# An antibody against a basic helix-hairpin-helix surface

## The starting interface

The starting design is an antibody Fv that sits on a mostly helical, positively charged patch of a helix-hairpin-helix DNA-binding motif class 1 domain-containing protein from a Myxococcales bacterium. The target sequence may represent just one domain. Every structure and binding outcome here is computed, and none is measured.

Target: MKPLWLMIASLTASPTLAAPALEGQVNINTAKVTDLVKLPGIGPKKAAAIVRLRERKAFTRPVQIRRIKGIGMRTYKKLLPHLTIVGDTNIKEKDCRR

Starting design: VH: QVQLQQSRAELARPGASVKMSCKASGYDFTVFDMQWVKQRPGQALEWIGYIEPYDGYTKNNQKFKDKATLTADKSSSTAYMQLSSLTSDDSAVYYCARESQDFDYWGQGTTLTVSS VL: DIVLTQSPAILSVTPGDSVSLSCRASQSISSSLHWYQQRSHESPRLLITYASKLESGIPSRFSGNGSGTDFTLNINSVETEDFGMYFCQQSSKLPLTFGGGTKLEIK

Structure prediction before any mutation:
């Protein structure tokens, strides 16, 4: 049961919507660049760096993504809920629209 | 302020062994691999191998498989390289380097002189 | 093993000259080529990663280009602190290998 005031706050959002929330995970050993770039703080250059690193040595621990320049502990903490080294990639932007 | 502090210069006799160290500071030692590189005077850099400090996994250049043994101590954030059966060809400067996507931080080098 | 051939072996220039240093790989390494500077009695210093990405803190007079087998390091308007050795290194395939180096010296 949600309070009425929460619904009113949602309806007053400005035209510049907040960034979409992310759901699911990315397998950093197998994911396509198009899925890697959905990760927080991961643009095309960092996604290419992920691919280059895994081609030489597969990731054995998610924390190894910090080997990529520009991915420090602060960024890693945002990434961690969405990183996996096993299984399928299933990352999606959370759909707040109808 | 990543720093790699290597051990002092070594003087050794042929047939002996030496163990040199590379103490890391300013970063999480277990996240990045530690590379080892040889440089003889006036010659190119040679890749010796690397160690993954997290679990001790190593990969050596085949050229150095019977020459160099790589180890690491997580509690002291220190990587080690032991060189065995020394000959004059082992006289060189030896570098440790942290690997991210490249060798972004290097130690100051340890000079080994092997003389009879 | 991937052989990296650097040329010229020695490059003599006057401060202010612009120069290009060559690195050729014996087989395609895509863009997995890095450039290092080594001044006399110093450790190597990373300049360029993945053929063309300038390392943080490196002056913008340094640049790199190339892909596949042919790579170039450019130094626009050489400064006195730029003299020394330059090495390329490939990270595409084990064993990791370095080029023989180019010595940049004052004319």
């Amino acid at each position: 049961m949600k309070p009425l005031w929460l619904m009113i706050a949602s309806l007053t959002a400005s035209p510049t919507l907040a960034a979409p929330a992310l759901e699911g995970q990315v397998n950093i050993n197998t994911a396509k660049v198009t899925d890697l770039v959905k990760l927080p703080g991961i643009g095309p250059k960092k996604a290419a760096a992920i691919v280059r690193l895994r081609e030489r040595k597969a990731f054995t621990r998610p924390v190894q993504i910090r080997r990529i320049k520009g991915i420090g502990m602060r960024t890693y903490k945002k990434l961690l809920p969405h990183l996996t080294i096993v299984g399928d990639t299933n990352i999606k932007e959370k759909d707040c629209r109808r | 302020q990543v720093q790699l502090q290597q051990s002092r210069a070594e003087l050794a006799r042929p047939g002996a062994s030496v163990k040199m160290s590379c103490k890391a500071s300013g970063y999480d030692f277990t996240v990045f691999d530690m590379q080892w590189v040889k440089q003889r005077p006036g010659q190119a850099l040679e890749w010796i191998g690397y160690i993954e400090p997290y679990d001790g996994y190593t990969k050596n250049n085949q050229k150095f498989k019977d020459k160099a043994t790589l180890t690491a101590d997580k509690s002291s954030s220190t990587a080690y390289m032991q060189l065995s059966s020394l000959t004059s060809d082992d006289s060189a400067v030896y570098y440790c380097a942290r690997e991210s996507q490249d060798f972004d931080y290097w130690g100051q080098g340890t000079t080994l002189t092997v003389s009879s | 093993d991937i052989v990296l051939t650097q040329s010229p072996a020695i490059l003599s220039v006057t401060p202010g000259d612009s120069v290009s240093l060559s690195c050729r790989a014996s087989q395609s390494i895509s863009s997995s080529l890095h450039w290092y500077q080594q001044r006399s009695h110093e450790s190597p210093r990373l300049l360029i990663t993945y053929a063309s990405k300038l390392e943080s803190g490196i002056p913008s007079r340094f640049s790199g280009n190339g892909s596949g087998t042919d790579f170039t390091l450019n130094i626009n308007s050489v400064e006195t602190e730029d003299f020394g050795m330059y090495f390329c290194q490939q990270s595409s395939k084990l064993p990791l290998t370095f080029g023989g180096g180019t010595k940049l010296e004052i004319k």

The prefixes H: and L: mark the antibody's heavy and light chains, each numbered sequentially, and target residues have no prefix.

In CDR-H1, H:D28 forms a salt bridge with R66, and H:D33 pairs with K57 and R67. H:T30 and H:V31 make backbone hydrogen bonds to R61 and R67, respectively, while H:V31 and H:F32 cover V63, R66 and R67. H:Y54 of CDR-H2 lies against R61. In CDR-H3, H:E99 pairs with R56 and K57, and H:Q101 and H:D102 engage I68 and K69. From CDR-L2, L:Y50 rests on R52 and L:E55 pairs with K69.

## CDR-H1 and CDR-H3 around R67

The first mutant is H:F32Y + L:S32K. The phenylalanine lies against R66 and R67, while the CDR-L1 serine has no consistent partner. Predicted affinity decreases sharply, and no reliable pose emerges. The added hydroxyl may fit poorly between the arginines, but this pair alone cannot assign blame.

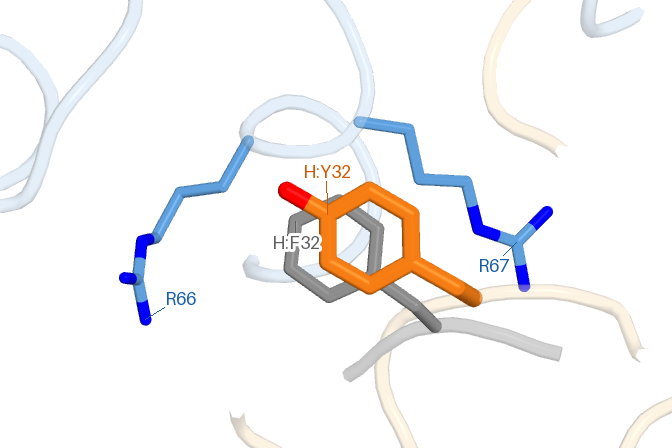
H:F32Y beside R66 and R67, with the old side chain gray, the new one orange and target residues blue. The close-ups each come from a single predicted structure, whose polar contacts are dashed; the discussion ignores those that don't recur across predictions.

H:V31M + H:S100L replaces the valine on V63 and a CDR-H3 serine that grazes L53, R67 and K69. The modelled interaction gets much weaker, leaving the binding mode uncertain. Both side chains grow, so crowding near R67 is plausible.

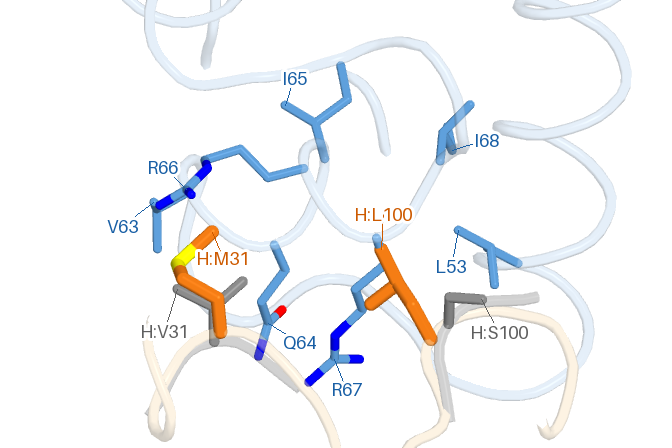
H:V31M + H:S100L overlaid on the earlier pose, near L53, V63, R66 and R67.

H:S100Y + H:Q101M changes that serine along with the glutamine that touches I68 and hydrogen-bonds to the K69 backbone. The predicted effect is strongly negative, and the antibody cannot be placed with confidence. Tyrosine may need too much room, and methionine lacks glutamine's hydrogen-bonding amide.

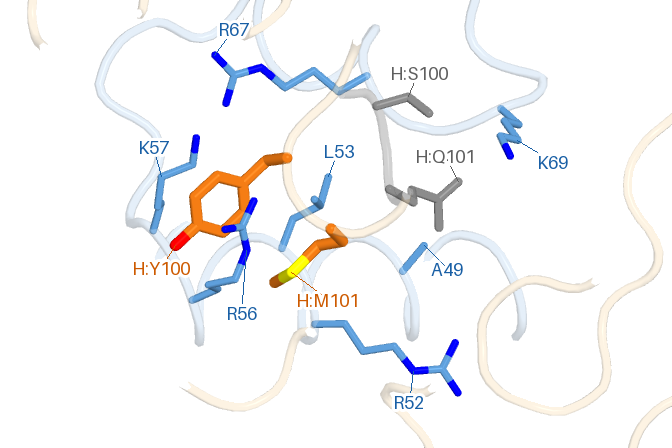
H:S100Y + H:Q101M overlaid on the earlier pose, near L53, R56, R67 and K69.

At the same two positions, H:S100L + H:Q101N introduces a leucine and a shorter amide. Predicted affinity falls steeply, with no dependable pose. Asparagine might not reach K69, although the enlarged H:100 could equally be responsible.

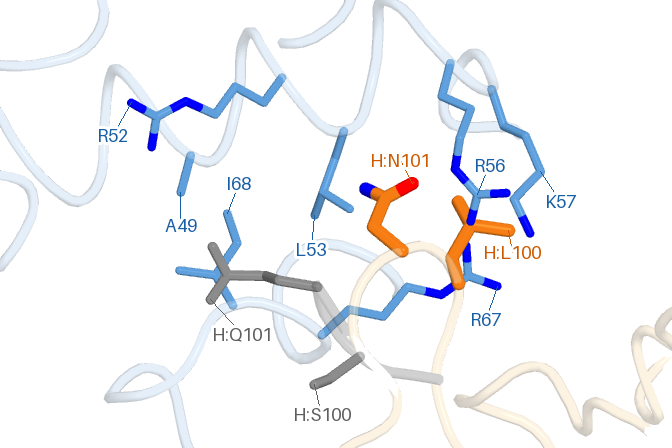
H:S100L + H:Q101N overlaid on the earlier pose, near L53, R67 and I68.

H:D33Y + H:S100F puts aromatic rings in place of the serine and the aspartate that bridges K57 and R67. The modelled interaction is far weaker, and its geometry is unresolved. Losing an acid between positive charges is probably costly. Every enlargement of H:S100 also accompanies a large predicted loss, though none is tested alone.

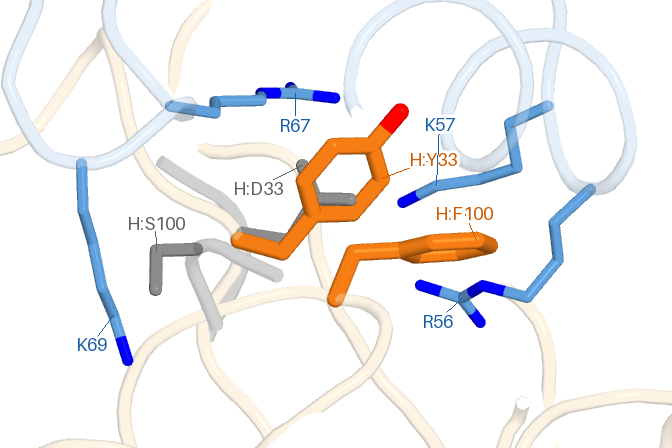
H:D33Y + H:S100F overlaid on the earlier pose, near R56, K57, R67 and K69.

## Contacts around K57 and K69

H:D33E + L:E55S lengthens the acid facing K57 and R67 and removes a CDR-L2 acid paired with K69. Predicted affinity decreases greatly, and no convincing complex forms. Serine cannot supply the charge that K69 attracts, while glutamate may fit less neatly than aspartate at H:33.

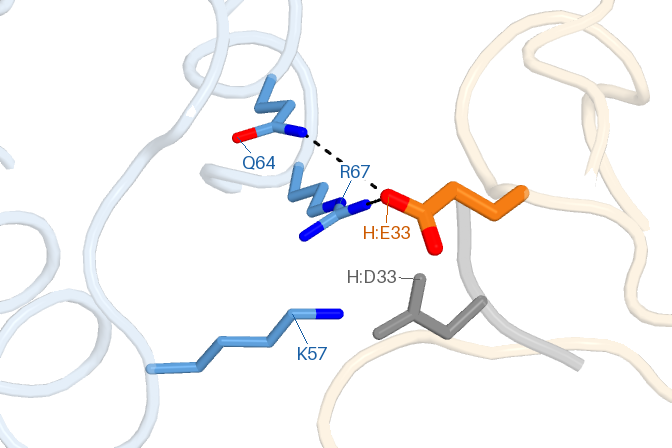
H:D33E with K57, Q64 and R67.

H:D102I + L:Y50Q replaces another acid paired with K69 and the ring resting on R52. The predicted effect is heavily negative, without a trustworthy pose. An aromatic face suits arginine's flat guanidinium group, so losing the tyrosine could matter, as could losing the charge.

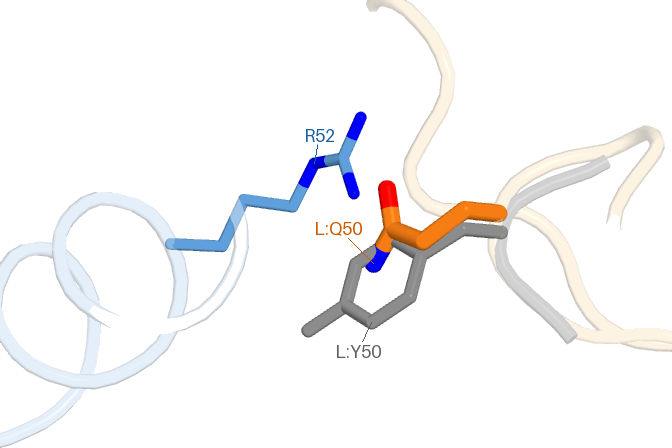
L:Y50Q overlaid on the earlier pose, beside R52.

H:V31L + H:Y50A enlarges the valine on V63 and trims a CDR-H2 tyrosine that only brushes K57. The modelled interaction weakens greatly, and the placement is again uncertain. As with methionine, leucine may be too long for H:31, or the tyrosine may support the neighbouring loops. The starting design remains the best design so far.

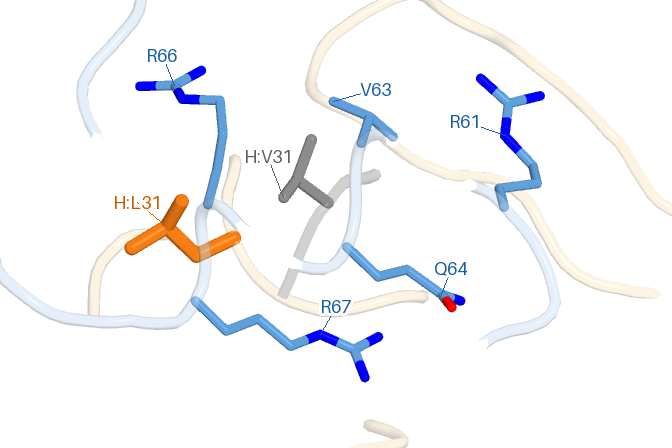
H:V31L with R61, V63, Q64, R66 and R67.

## The light chain facing R52

L:S32K + L:K53E changes residues in CDR-L1 and CDR-L2 that have no steady contact with the target. Predicted affinity increases, and this mutant becomes the best design so far. L:K32 forms a salt bridge with the target's E55, L:E53 forms one with R52, and L:L96 now rests against R56. Meanwhile, H:F32 leaves R66, and the polar links from H:Q101 and H:D102 to K69 disappear.

Charge matching probably explains the gain, particularly as an acid replaces a lysine near R52, but the substitutions are not separated. Since L:S32K is acceptable here, suspicion for the first mutant's loss shifts toward H:F32Y.

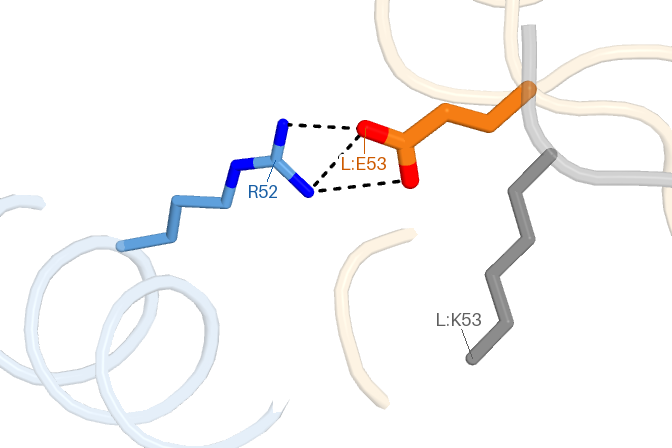
L:K53E beside R52.

Building on this design, L:E53D + L:L96K shortens the new partner of R52 and puts a charge in place of the CDR-L3 leucine on R56. The predicted effect is severely negative, and no credible pose is found. Aspartate keeps the negative charge, so repulsion between lysine and R56 is the likelier cause.

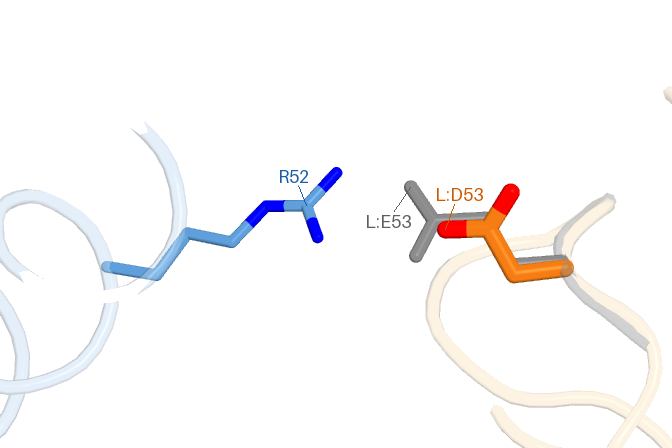
L:E53D overlaid on the earlier pose, beside R52.

## CDR-H2 and CDR-L2

H:Y54V + L:E53Y removes the ring on R61 and the acid paired with R52. The modelled interaction gets far weaker, with no settled pose. Valine offers arginine little flat surface, and tyrosine cannot form a salt bridge, so either could contribute.

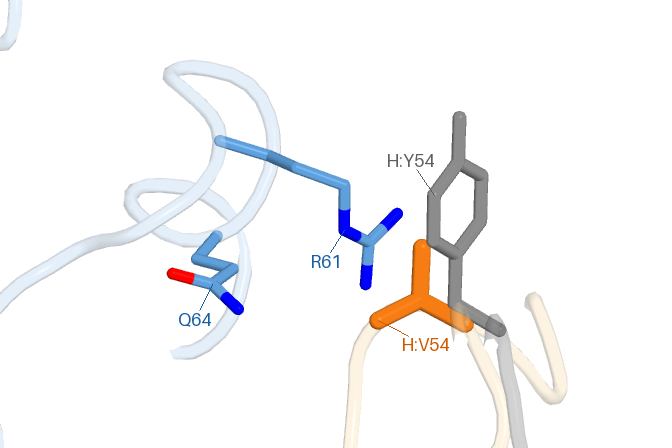
H:Y54V overlaid on the earlier pose, near R61 and Q64.

H:E52D + L:E53D shortens the glutamates that pair with K57 and R52, respectively, in the best design so far. Predicted affinity is essentially unchanged, and the mutant is not kept. H:D52 gives up K57 and merely grazes R61 and Q64, while L:D53 retains R52. H:F32 returns to R66, and H:Q101 and H:D102 regain their links to K69, perhaps offsetting the loss. Aspartate's apparent tolerance at L:53 further implicates L:L96K in the earlier drop.

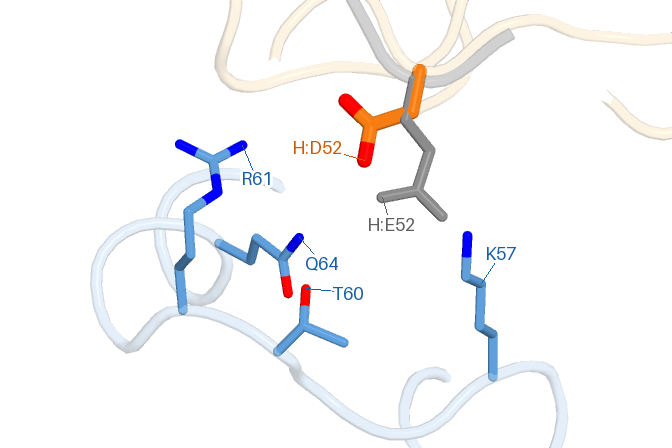
H:E52D with K57, T60, R61 and Q64.

H:Y54A + L:Y50K replaces the tyrosines lying on R61 and R52. Predicted affinity drops substantially, and the pose is unreliable. Alanine leaves R61 uncovered, and lysine likely repels R52. Each replacement of either tyrosine has come with a large predicted loss, which suggests that the rings matter.

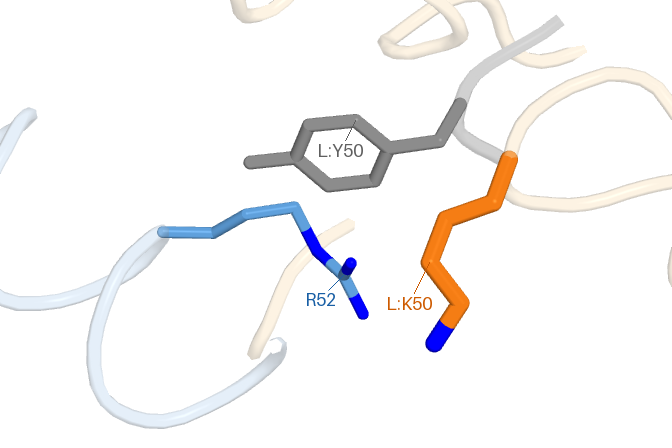
L:Y50K beside R52.

H:Y50R + L:E55D changes a tyrosine now lying against K57 and shortens the acid paired with K69. The predicted effect is strongly negative. The pose shifts, with H:R50 near the like-charged K57 and L:D55 lacking a steady partner. H:V31, H:E52 and H:Y54 gain contacts with R67, R61 and V63, respectively, but the links from H:T30 to R61, H:D33 to K57 and H:E99 to R56 break. Repulsion and insufficient reach could both disturb the charge network.

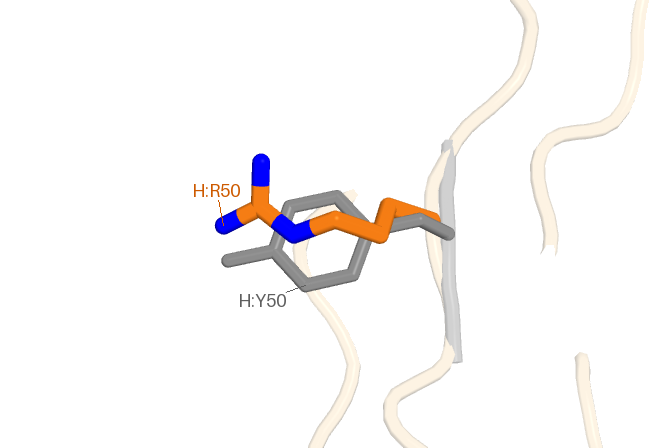
H:Y50R with the old binder overlaid on the new pose, where no target residue is near enough to be drawn.

## CDR-L3 and the heavy-chain loops

H:Y57V + L:S91V changes a CDR-H2 tyrosine with no consistent target contact and a CDR-L3 serine that skims R56. The modelled interaction gets stronger, making this the best design so far. H:V57 still has no steady partner, and L:V91 still only skims R56. H:F32 regains R66, while L:L96 loses R56. These contacts do not explain the gain, which may arise indirectly from loop shape.

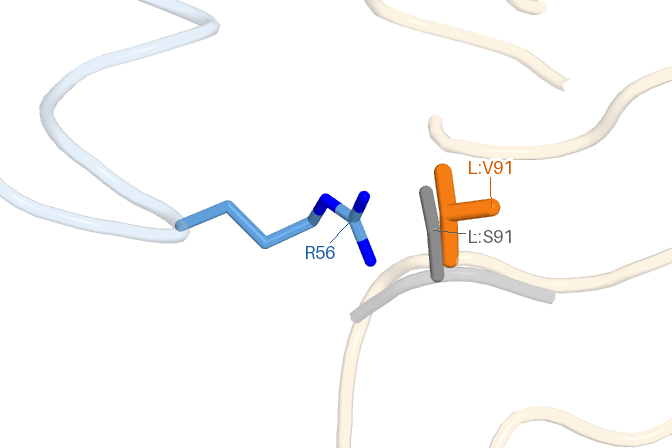
L:S91V beside R56.

H:F32L + L:E53D replaces the ring against R66 and R67 and shortens the partner of R52. Predicted affinity decreases sharply. L:D53 keeps its salt bridge, but H:L32 touches only R67, and the backbone hydrogen bonds of H:T30 and H:V31 are lost. Because L:E53D was tolerated in another pairing, H:F32L is the likelier cause. Together with the tyrosine result, this suggests that phenylalanine's particular shape helps seat CDR-H1.

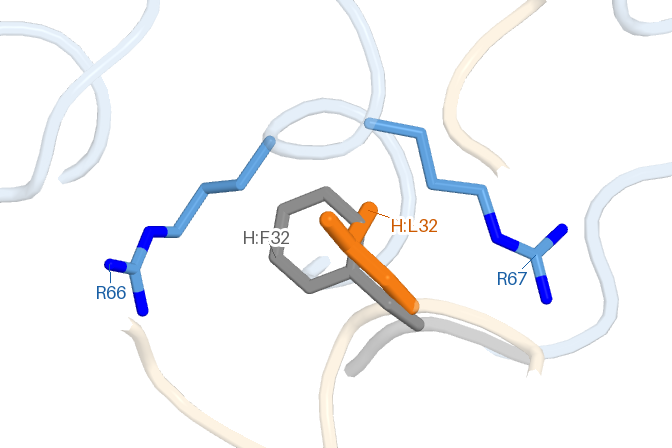
H:F32L with R66 and R67.

H:E52D + L:L94D alters a CDR-H2 glutamate and a CDR-L3 leucine, neither of which has a steady partner in the best design so far. The predicted effect is positive, and both substitutions are carried forward. H:D52 forms a salt bridge with R61, L:D94 forms one with R56, and L:L96 settles back against R56. H:E52D gave no net gain in its earlier pairing, so the added charge at L:94 may matter more, although the backgrounds differ.

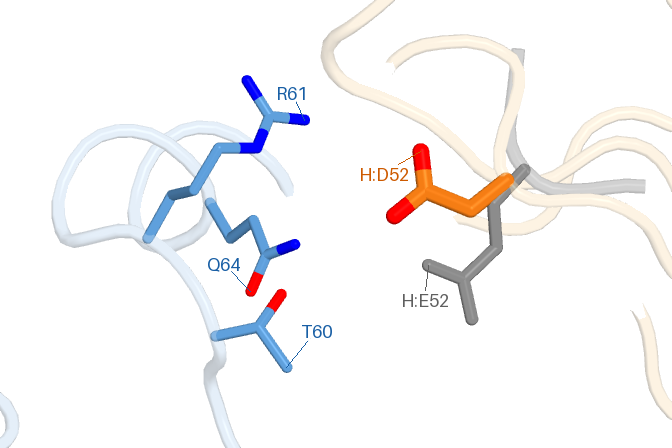
H:E52D with T60, R61 and Q64.

H:V31D + H:D33E replaces the valine, now against V63 and R66 and backbone-bonded to R67, and lengthens the acid bridging K57 and R67. The modelled interaction gets weaker, so the mutant is set aside. H:D31 pairs with R66 and H:E33 keeps its partners, but the valine's contacts vanish, along with the links from H:D28 to R66 and H:T30 to R61. The new acid seems to take R66 from H:D28 at the cost of close packing. Like the methionine and leucine mutants, this suggests that valine fits H:31 well.

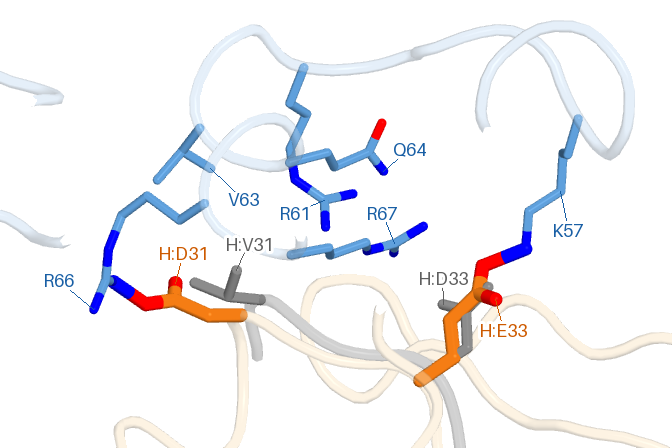
H:V31D + H:D33E with K57, R61, V63, Q64, R66 and R67.

## What the target wants from a binder

The best design overall carries H:E52D + H:Y57V + L:S32K + L:K53E + L:S91V + L:L94D. Its predicted affinity is far higher than that of the starting design, and its interface is modelled with confidence.

Final design: VH: QVQLQQSRAELARPGASVKMSCKASGYDFTVFDMQWVKQRPGQALEWIGYIDPYDGVTKNNQKFKDKATLTADKSSSTAYMQLSSLTSDDSAVYYCARESQDFDYWGQGTTLTVSS VL: DIVLTQSPAILSVTPGDSVSLSCRASQSISSKLHWYQQRSHESPRLLITYASELESGIPSRFSGNGSGTDFTLNINSVETEDFGMYFCQQVSKDPLTFGGGTKLEIK

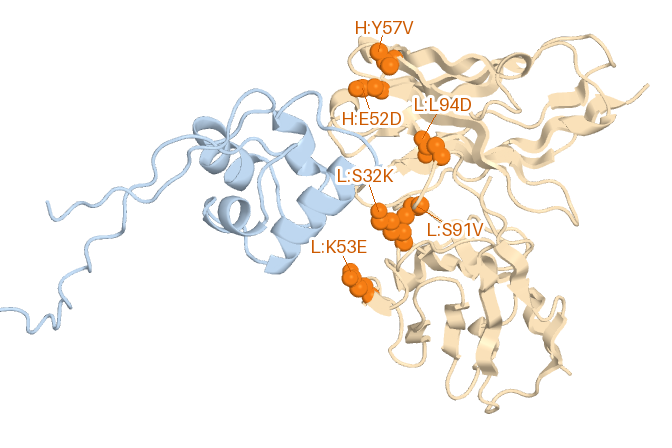
The whole final complex, with the target pale blue, the binder pale orange and side chains that differ from the start as orange spheres.

The predictions favor acids placed to meet the target's arginines and lysines: H:D28 for R66, H:D33 for K57 and R67, H:D52 for R61, H:E99 for R56 and K57, L:E53 for R52, L:E55 for K69 and L:D94 for R56. Either acid appears acceptable at L:53, whereas L:55 seems to need glutamate's reach. The useful positive charge, L:K32, faces the target's acidic E55.

They also favor aromatic rings against the basic side chains, with H:F32 on R67, H:Y50 on K57, H:Y54 on R61 and L:Y50 on R52. Compact H:V31 and small H:S100 suit the region around V63 and R67, H:Q101 supplies an amide for the K69 backbone, and L:L96 provides a nonpolar surface for R56.

The models argue against adding bulk at H:31 or H:100, replacing those rings, or placing positive charges beside R52, R56 or K57. Because every mutant combines substitutions, these individual preferences remain inferences. The predicted gains come from positions that had little or no steady contact with the target, so the favored approach is to preserve the core and add matching charges around it.